# Tuning an antibody against a bacterial monooxygenase

The target, a monooxygenase sequence from Alphaproteobacteria: MGRVLAVVTYGLPEGTSREAAVQMFRDSIPRYMATEGLLRKNVLYREGLGGGAYLWESQEAAEAAYNPEWVAYMTEKYNQPPTVEFYEMPITMDREYDTVYDEGAVADAAE

The starting antibody Fv: VH: QVQLQQSGPDVVRPGVSVKISCKGSGYTFTDNFMHWVKQSHAKSLEWIGVINPNNGNTKYNQKFKGKAAITVDKSSSTAYLELARLTSEDSAIYYCASLIFSTKTYYWGQGTSVTVSS VL: DIVLTQSPATLSVTPGDSVSLSCRASQTLYSSVHWYQQKSHESPRLLIKYAKTLVSGIPSRFSGSGSGTDFTLSINSVETEDFGMYFCQQTREFPLTFGAGTKLELK

Here is the predicted structure of the unmutated complex.
Amino acid sequence: MGRVLAVVTYGLPEGTSREAAVQMFRDSIPRYMATEGLLRKNVLYREGLGGGAYLWESQEAAEAAYNPEWVAYMTEKYNQPPTVEFYEMPITMDREYDTVYDEGAVADAAE
Amino acid sequence: QVQLQQSGPDVVRPGVSVKISCKGSGYTFTDNFMHWVKQSHAKSLEWIGVINPNNGNTKYNQKFKGKAAITVDKSSSTAYLELARLTSEDSAIYYCASLIFSTKTYYWGQGTSVTVSS
Amino acid sequence: DIVLTQSPATLSVTPGDSVSLSCRASQTLYSSVHWYQQKSHESPRLLIKYAKTLVSGIPSRFSGSGSGTDFTLSINSVETEDFGMYFCQQTREFPLTFGAGTKLELK
């Protein structure tokens, strides 16, 4: 039931422009829009660093996505390992769409 | 149906090499990493390493570097484990296992017994 | 390397008893721990994935709990078919590692 945030960062190849990085992120849109269990991705960028804040529907979905096989793939691709951290997200307040997700309210309704 | 079919048992002399096969079927072989695991006497399980079948890249447990070599043949959907310069400590059951991403489940081969006669 | 410590090494029970098997990790795994049953002359059989998720086809008397570093496999009302070895495995990082196992045996 519990939503999970995965915060992922990785080093971009030396000399990667912001424009090149953004195009890489843009090219990934179809894949992430089709990813089962992923509720939201906020792309993260700063010079030398790419990543995402990924809202997953469950801990299992998040951990299966960021498994050691994926870490090995990313390490080869970017010549250094990514950083992955997981956080429970019991409450999501979204003022852009004027919605609130509260796992306590969902659990009570299921009863 | 996901199936990992391993080669039959081997009895070998010390000092030689053995090559074990693992044929995957019922899934896309090149999309899923293939792992090898050793189970020695007293039932302990040790991860040997993994191969990405798409590009042949490997990662090994440091304990098995120089002992184990993992390869694949994409055209036959088969992974291989080669064990070099065998000693009695290499006598074990060797398993292949693959994480099938769609089910998030590791499937295991039936195991291959290697016996190094002293 | 992540060390998994299983306890007890052996658990002797009578059918109908309820039992808990422990797996402790040397660092956080979040929920990337899996539980296997292994009977004589068989490959490991996955029971529980990601600490708590019962694998399809596994009897509901098996359950998993825990997160972080402390994990438990519980068997409610042991049946004679449940005797054998039980292993935990972590898949948080390479090298993948296993616990030494708990033998569940008839008292």

The site was largely helical and acidic, with Glu60, Glu63, Glu69 and Glu76 lying among the less polar Ala64, Pro68 and Phe86. All structures and binding effects here were computed, not measured.

Antibody residues are marked VH or VL and numbered sequentially along each chain; the rest belong to the target. Each variant was built on, and compared with, the best design so far, the incumbent.

## 1. VL Ser32 and Tyr50

The first variant put threonine in place of VL Ser32 and leucine in place of VL Tyr50, and was predicted to bind far more loosely. The serine had hydrogen-bonded to Glu63, while the tyrosine lay against Glu60, Glu63 and Ala64. No reliable pose emerged, and either mutation could have been responsible.

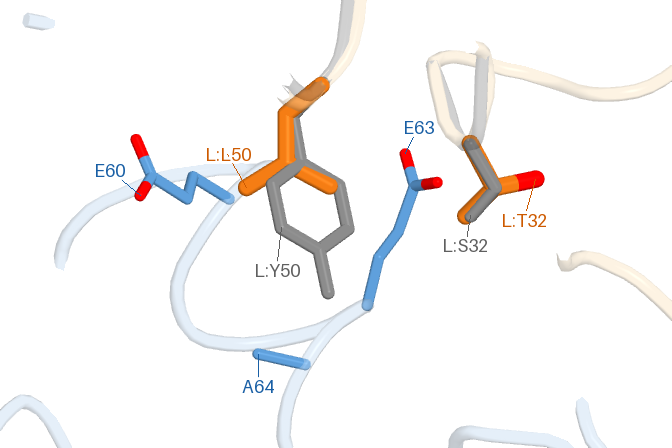
VL Thr32 and Leu50 overlaid on the earlier pose near Glu60, Glu63 and Ala64, with old side chains gray, new ones orange and target residues blue. Dashes in these pictures mark polar contacts in a single prediction; the description keeps to bonds found in a majority of the models.

## 2. VL Ser31 and Phe94

Consider arginine in place of both VL Ser31 and VL Phe94: it badly hurt predicted binding. The serine's backbone had bonded to Glu63, and the phenylalanine had covered Pro68 and Glu69. The complex could not be modelled convincingly, so positive charge alone was apparently insufficient on this acidic surface.

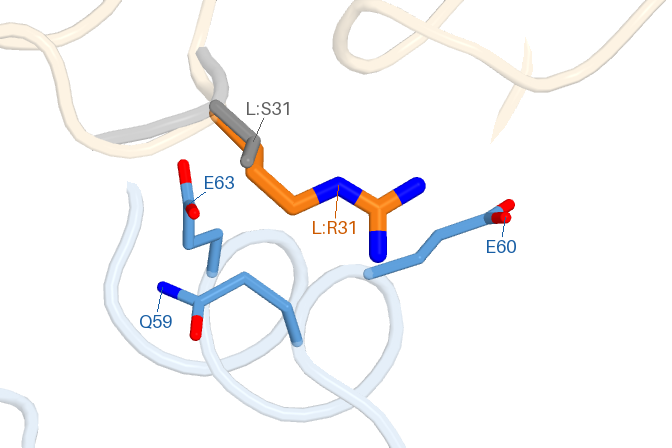
VL Arg31 overlaid on the earlier pose near Gln59, Glu60 and Glu63.

## 3. VL Ser31 and Phe94

With isoleucine in place of VL Ser31 and leucine in place of VL Phe94, predicted affinity fell sharply. Again there was no dependable pose. Both pairs had removed the CDR-L3 ring, hinting that Pro68 suited a flat aromatic partner, though neither isolated that change.

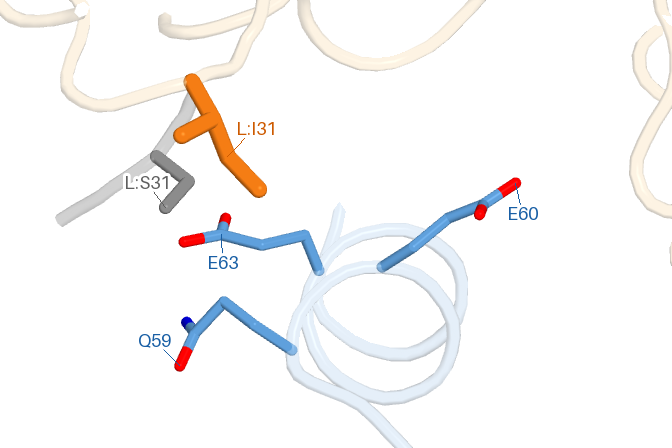
VL Ile31 beside Gln59, Glu60 and Glu63.

## 4. VH Asn55 and VL Tyr30

Serine in place of VH Asn55, with leucine in place of VL Tyr30, was predicted to bind more tightly. In CDR-H2, the serine hydrogen-bonded to Glu76, which the asparagine had only grazed. In CDR-L1, the leucine kept the tyrosine's contact with Phe86 and added Glu63.

Together they apparently outweighed losses elsewhere, including the VL Lys49 salt bridge to Glu60 and the VH Tyr106 bond to Glu69. This became the incumbent.

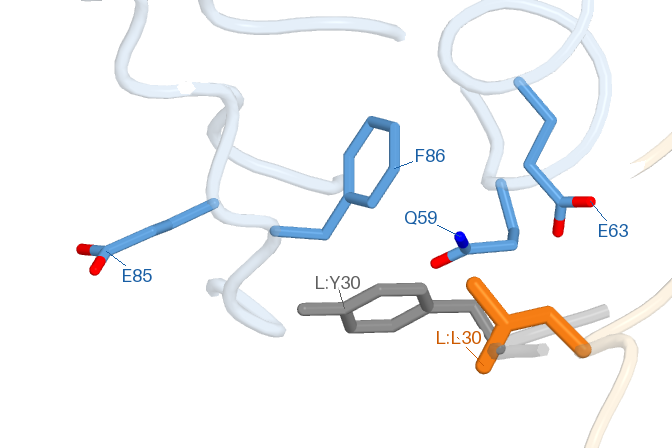
VL Leu30 among Gln59, Glu63, Glu85 and Phe86.

## 5. VL Tyr50

The forecast for threonine in place of VL Tyr50 was a decline from the incumbent. The smaller CDR-L2 side chain still met Glu60 and Ala64 but missed Glu63. VL Ser32 also lost its bonds to Glu63, and VL Leu30 left Phe86. Gains elsewhere, including a VL Lys52 salt bridge to Glu60, evidently did not compensate.

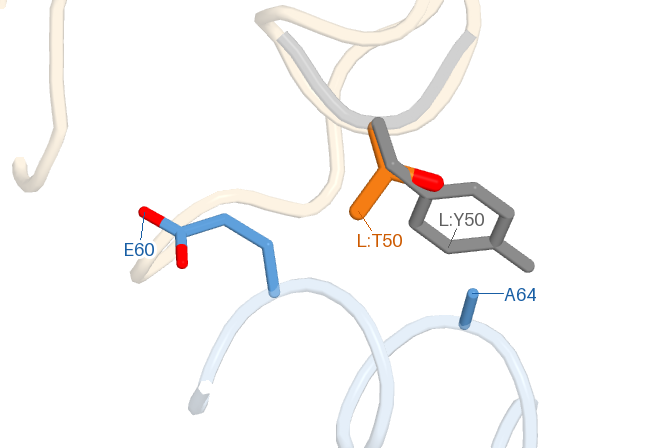
VL Thr50 by Glu60 and Ala64, with the old binder overlaid on the new pose.

## 6. VL Tyr50

The bottom line on isoleucine in place of VL Tyr50 was poorer predicted binding. It too reached only Glu60 and Ala64. VL Lys52 again paired with Glu60, but VL Thr53 let go of that residue and VL Arg92 lost its salt bridge to Glu63. Both replacements suggested that the ring's reach to Glu63 mattered.

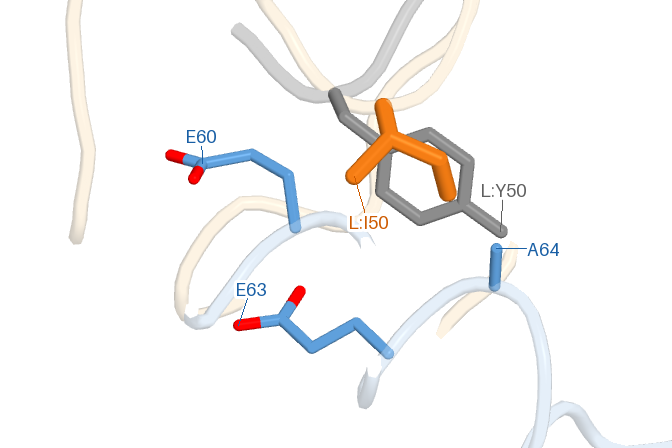
VL Ile50 beside Glu60, Glu63 and Ala64.

## 7. VH Asn52 and VL Arg92

Next came glutamine in place of VH Asn52 and lysine in place of VL Arg92, giving a looser binder in the model. The asparagine had hydrogen-bonded to Glu76; the longer glutamine merely brushed it and Tyr73. The arginine had engaged Glu63 and the Tyr66 backbone, whereas lysine only skimmed Pro68. Both swaps preserved the general chemistry but seemingly not the geometry.

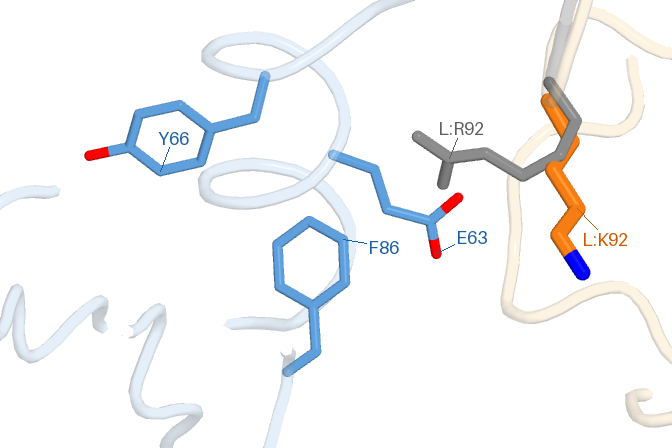
VL Lys92 shown with Glu63, Tyr66 and Phe86.

## 8. VL Thr53

As for asparagine in place of VL Thr53, it left predicted binding about the same. Threonine had rested on Glu60 and hydrogen-bonded to it, while asparagine hardly reached it. The salt bridge from VL Arg92 to Glu63 also went, suggesting that neither interaction was essential. The incumbent stayed.

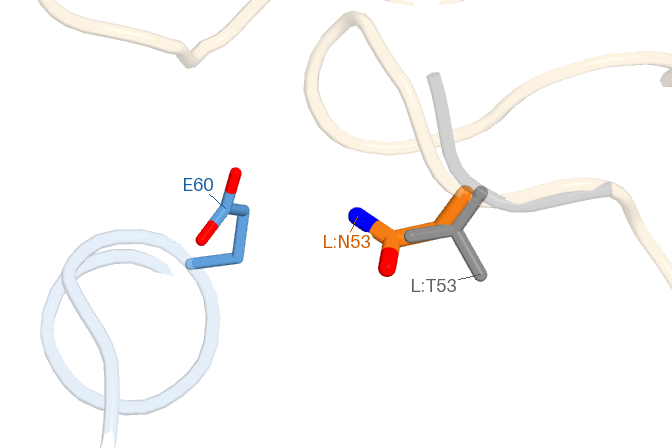
VL Asn53 near Glu60.

## 9. VL Ser31 and Val55

With valine in place of VL Ser31 and isoleucine in place of VL Val55, computed affinity rose. The new valine kept the backbone bond to Glu63 and traded serine's side-chain bond for packing against Gln59. VL position 55 made no lasting contact either way, and VL Arg92 lost its salt bridge.

The added packing was a plausible cause, though untested alone. Valine's acceptance also cast further suspicion on removing VL Phe94 in variant 3. Both mutations were carried forward.

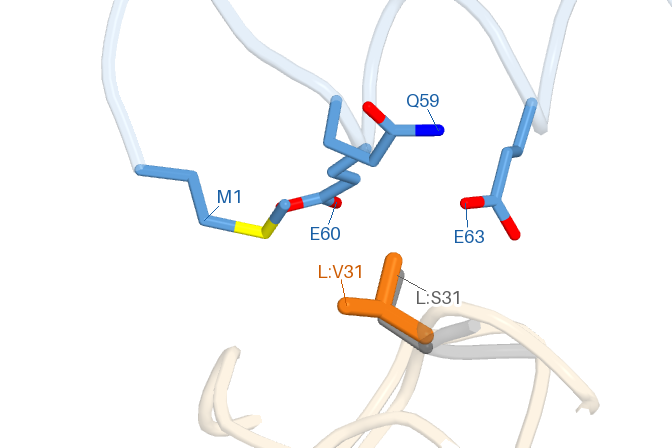
VL Val31 with Gln59, Glu60 and Glu63.

## 10. VH Ser55 and VL Glu93

Asparagine in place of both VH Ser55 and VL Glu93 was expected to bind much more loosely. The serine had bonded to Glu76, while the glutamate had scarcely met Pro68. No credible pose remained. Since the starting design had docked with VH Asn55, the lost bond alone hardly explained this.

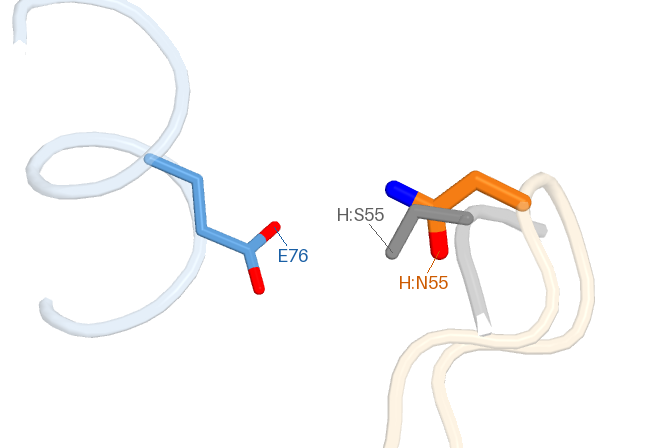
VH Asn55 shown with Glu76.

## 11. VH Asn57 and VL Ser32

Tyrosine in place of VH Asn57, plus histidine in place of VL Ser32, brought a predicted step down. The tyrosine retained contact with Glu76 but lost the hydrogen bond. The histidine bonded to Glu63's backbone and touched Ala64 and Asn67, replacing serine's two bonds.

VL Leu30 left Phe86, and VL Val31 lost Gln59 and Glu63. The added bulk probably shifted the interface, and new CDR-H3 contacts did not make up for it.

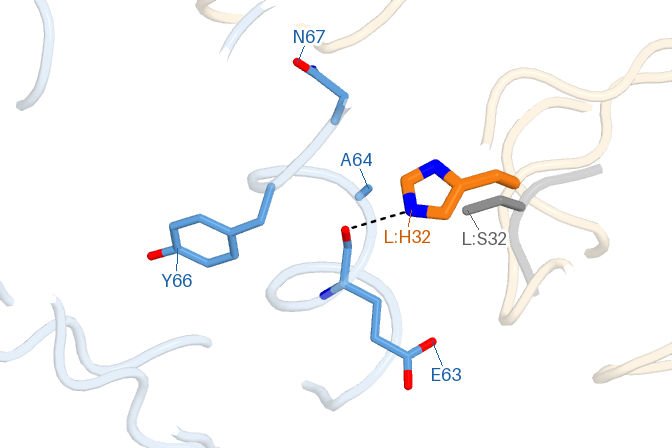
VL His32 with Glu63, Ala64, Tyr66 and Asn67, the old binder overlaid on the new pose.

## 12. VH Phe101

The verdict on lysine in place of VH Phe101 was improved binding, as modelled. Neither residue held a consistent target contact from this CDR-H3 position, so contacts did not explain the gain. Longer-range attraction to the acidic surface was one possibility. This became the incumbent.

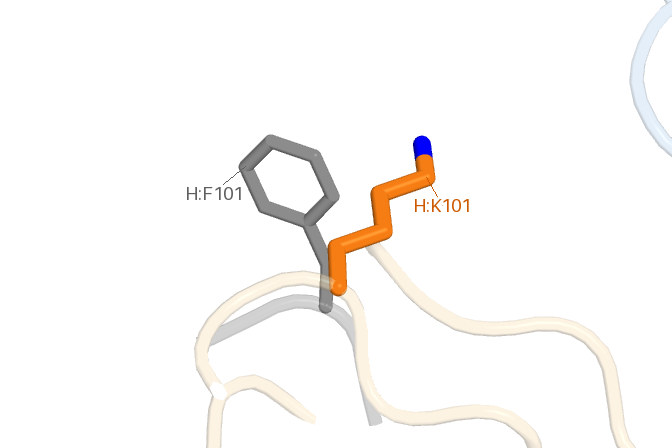
VH Lys101, with no target residue close enough to draw.

## 13. VL Tyr50 and Phe94

This variant carried arginine in place of VL Tyr50 and leucine in place of VL Phe94, and was a far weaker binder by prediction. It removed the ring spanning Glu60, Glu63 and Ala64 along with the one over Pro68 and Glu69. No trustworthy pose was found, consistent with earlier changes at both positions.

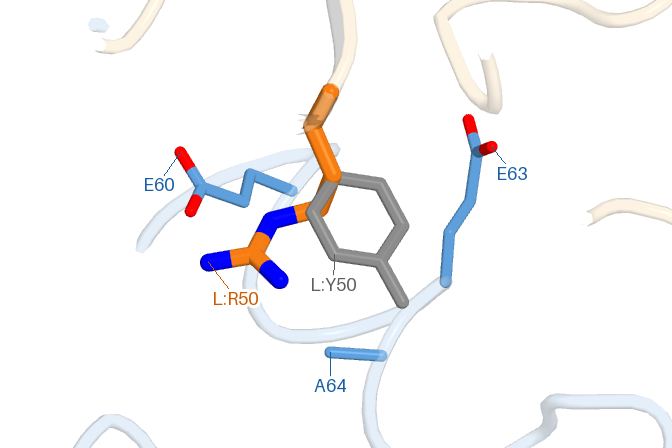
VL Arg50 overlaid on the earlier pose near Glu60, Glu63 and Ala64.

## 14. VH Phe33 and VL Leu30

Take serine in place of VH Phe33 and asparagine in place of VL Leu30: predicted binding suffered heavily. The CDR-H1 phenylalanine had leaned on Glu69, and the leucine on Glu63 and Phe86. The variant had no convincing pose, perhaps because small polar groups could not replace that nonpolar surface.

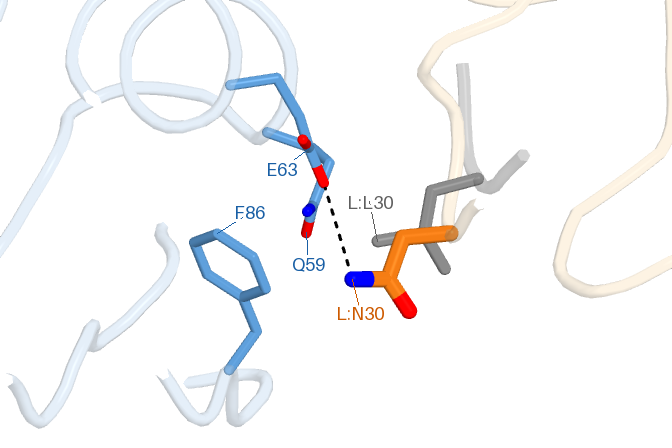
VL Asn30 shown with Gln59, Glu63 and Phe86.

## 15. VL Thr53

With tryptophan in place of VL Thr53, predicted affinity dropped. The indole lay against Glu60 and Ala61 without threonine's hydrogen bond, and VH Phe33 and VL Val31 gained contacts. Asparagine had lost the same bond at no clear cost, so bulk was the likelier problem.

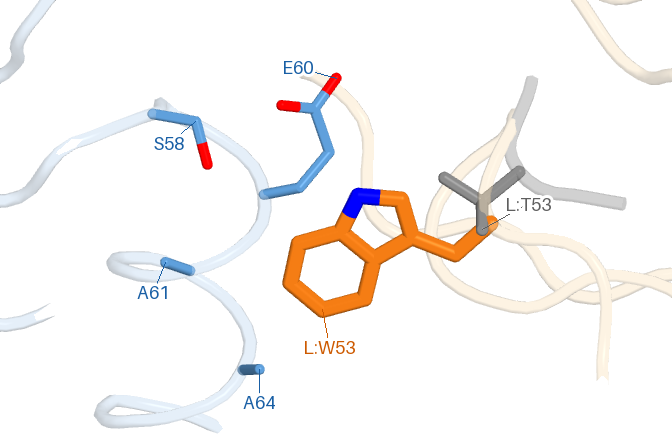
VL Trp53 beside Ser58, Glu60, Ala61 and Ala64.

## The resulting design

The best design overall was variant 12: VH: QVQLQQSGPDVVRPGVSVKISCKGSGYTFTDNFMHWVKQSHAKSLEWIGVINPNSGNTKYNQKFKGKAAITVDKSSSTAYLELARLTSEDSAIYYCASLIKSTKTYYWGQGTSVTVSS VL: DIVLTQSPATLSVTPGDSVSLSCRASQTLLVSVHWYQQKSHESPRLLIKYAKTLISGIPSRFSGSGSGTDFTLSINSVETEDFGMYFCQQTREFPLTFGAGTKLELK

It carried VH Ser55 and Lys101 with VL Leu30, Val31 and Ile55. Its predicted binding was far better than the starting design's, with moderate confidence in the interface.

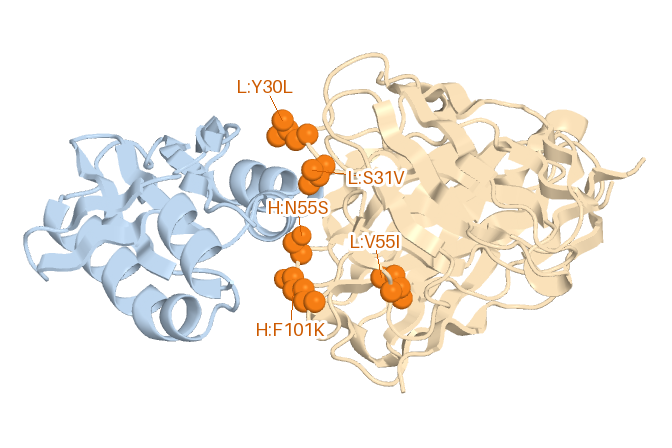
The final complex, with the target pale blue, the binder pale orange and the mutated side chains as orange spheres.

## What this target wants

The predictions favored nonpolar packing combined with short hydrogen bonds to glutamates. Around Glu60 and Glu63, that meant an aromatic ring at VL Tyr50, the best-supported requirement, and a small donor at VL Ser32. Aliphatic VL Leu30 and Val31 covered Phe86 and Gln59, while VL position 53 accepted threonine or asparagine.

Further along, VL Phe94 and VH Phe33 supplied rings against Glu69, the former also covering Pro68, and VH His35 supplied a hydrogen bond. Glu76 suited the compact donors VH Ser55 and Asn57. VH Lys104 formed a salt bridge with Glu36, and lysine was favored at VH position 101, away from direct contact.

The predictions argued against shrinking VL Tyr50 or putting a bulky ring at VL position 53. Less certainly, because those mutations came in pairs, they also discouraged removing either interface phenylalanine, enlarging the small donors, or trading a packing ring for arginine simply because the target is acidic.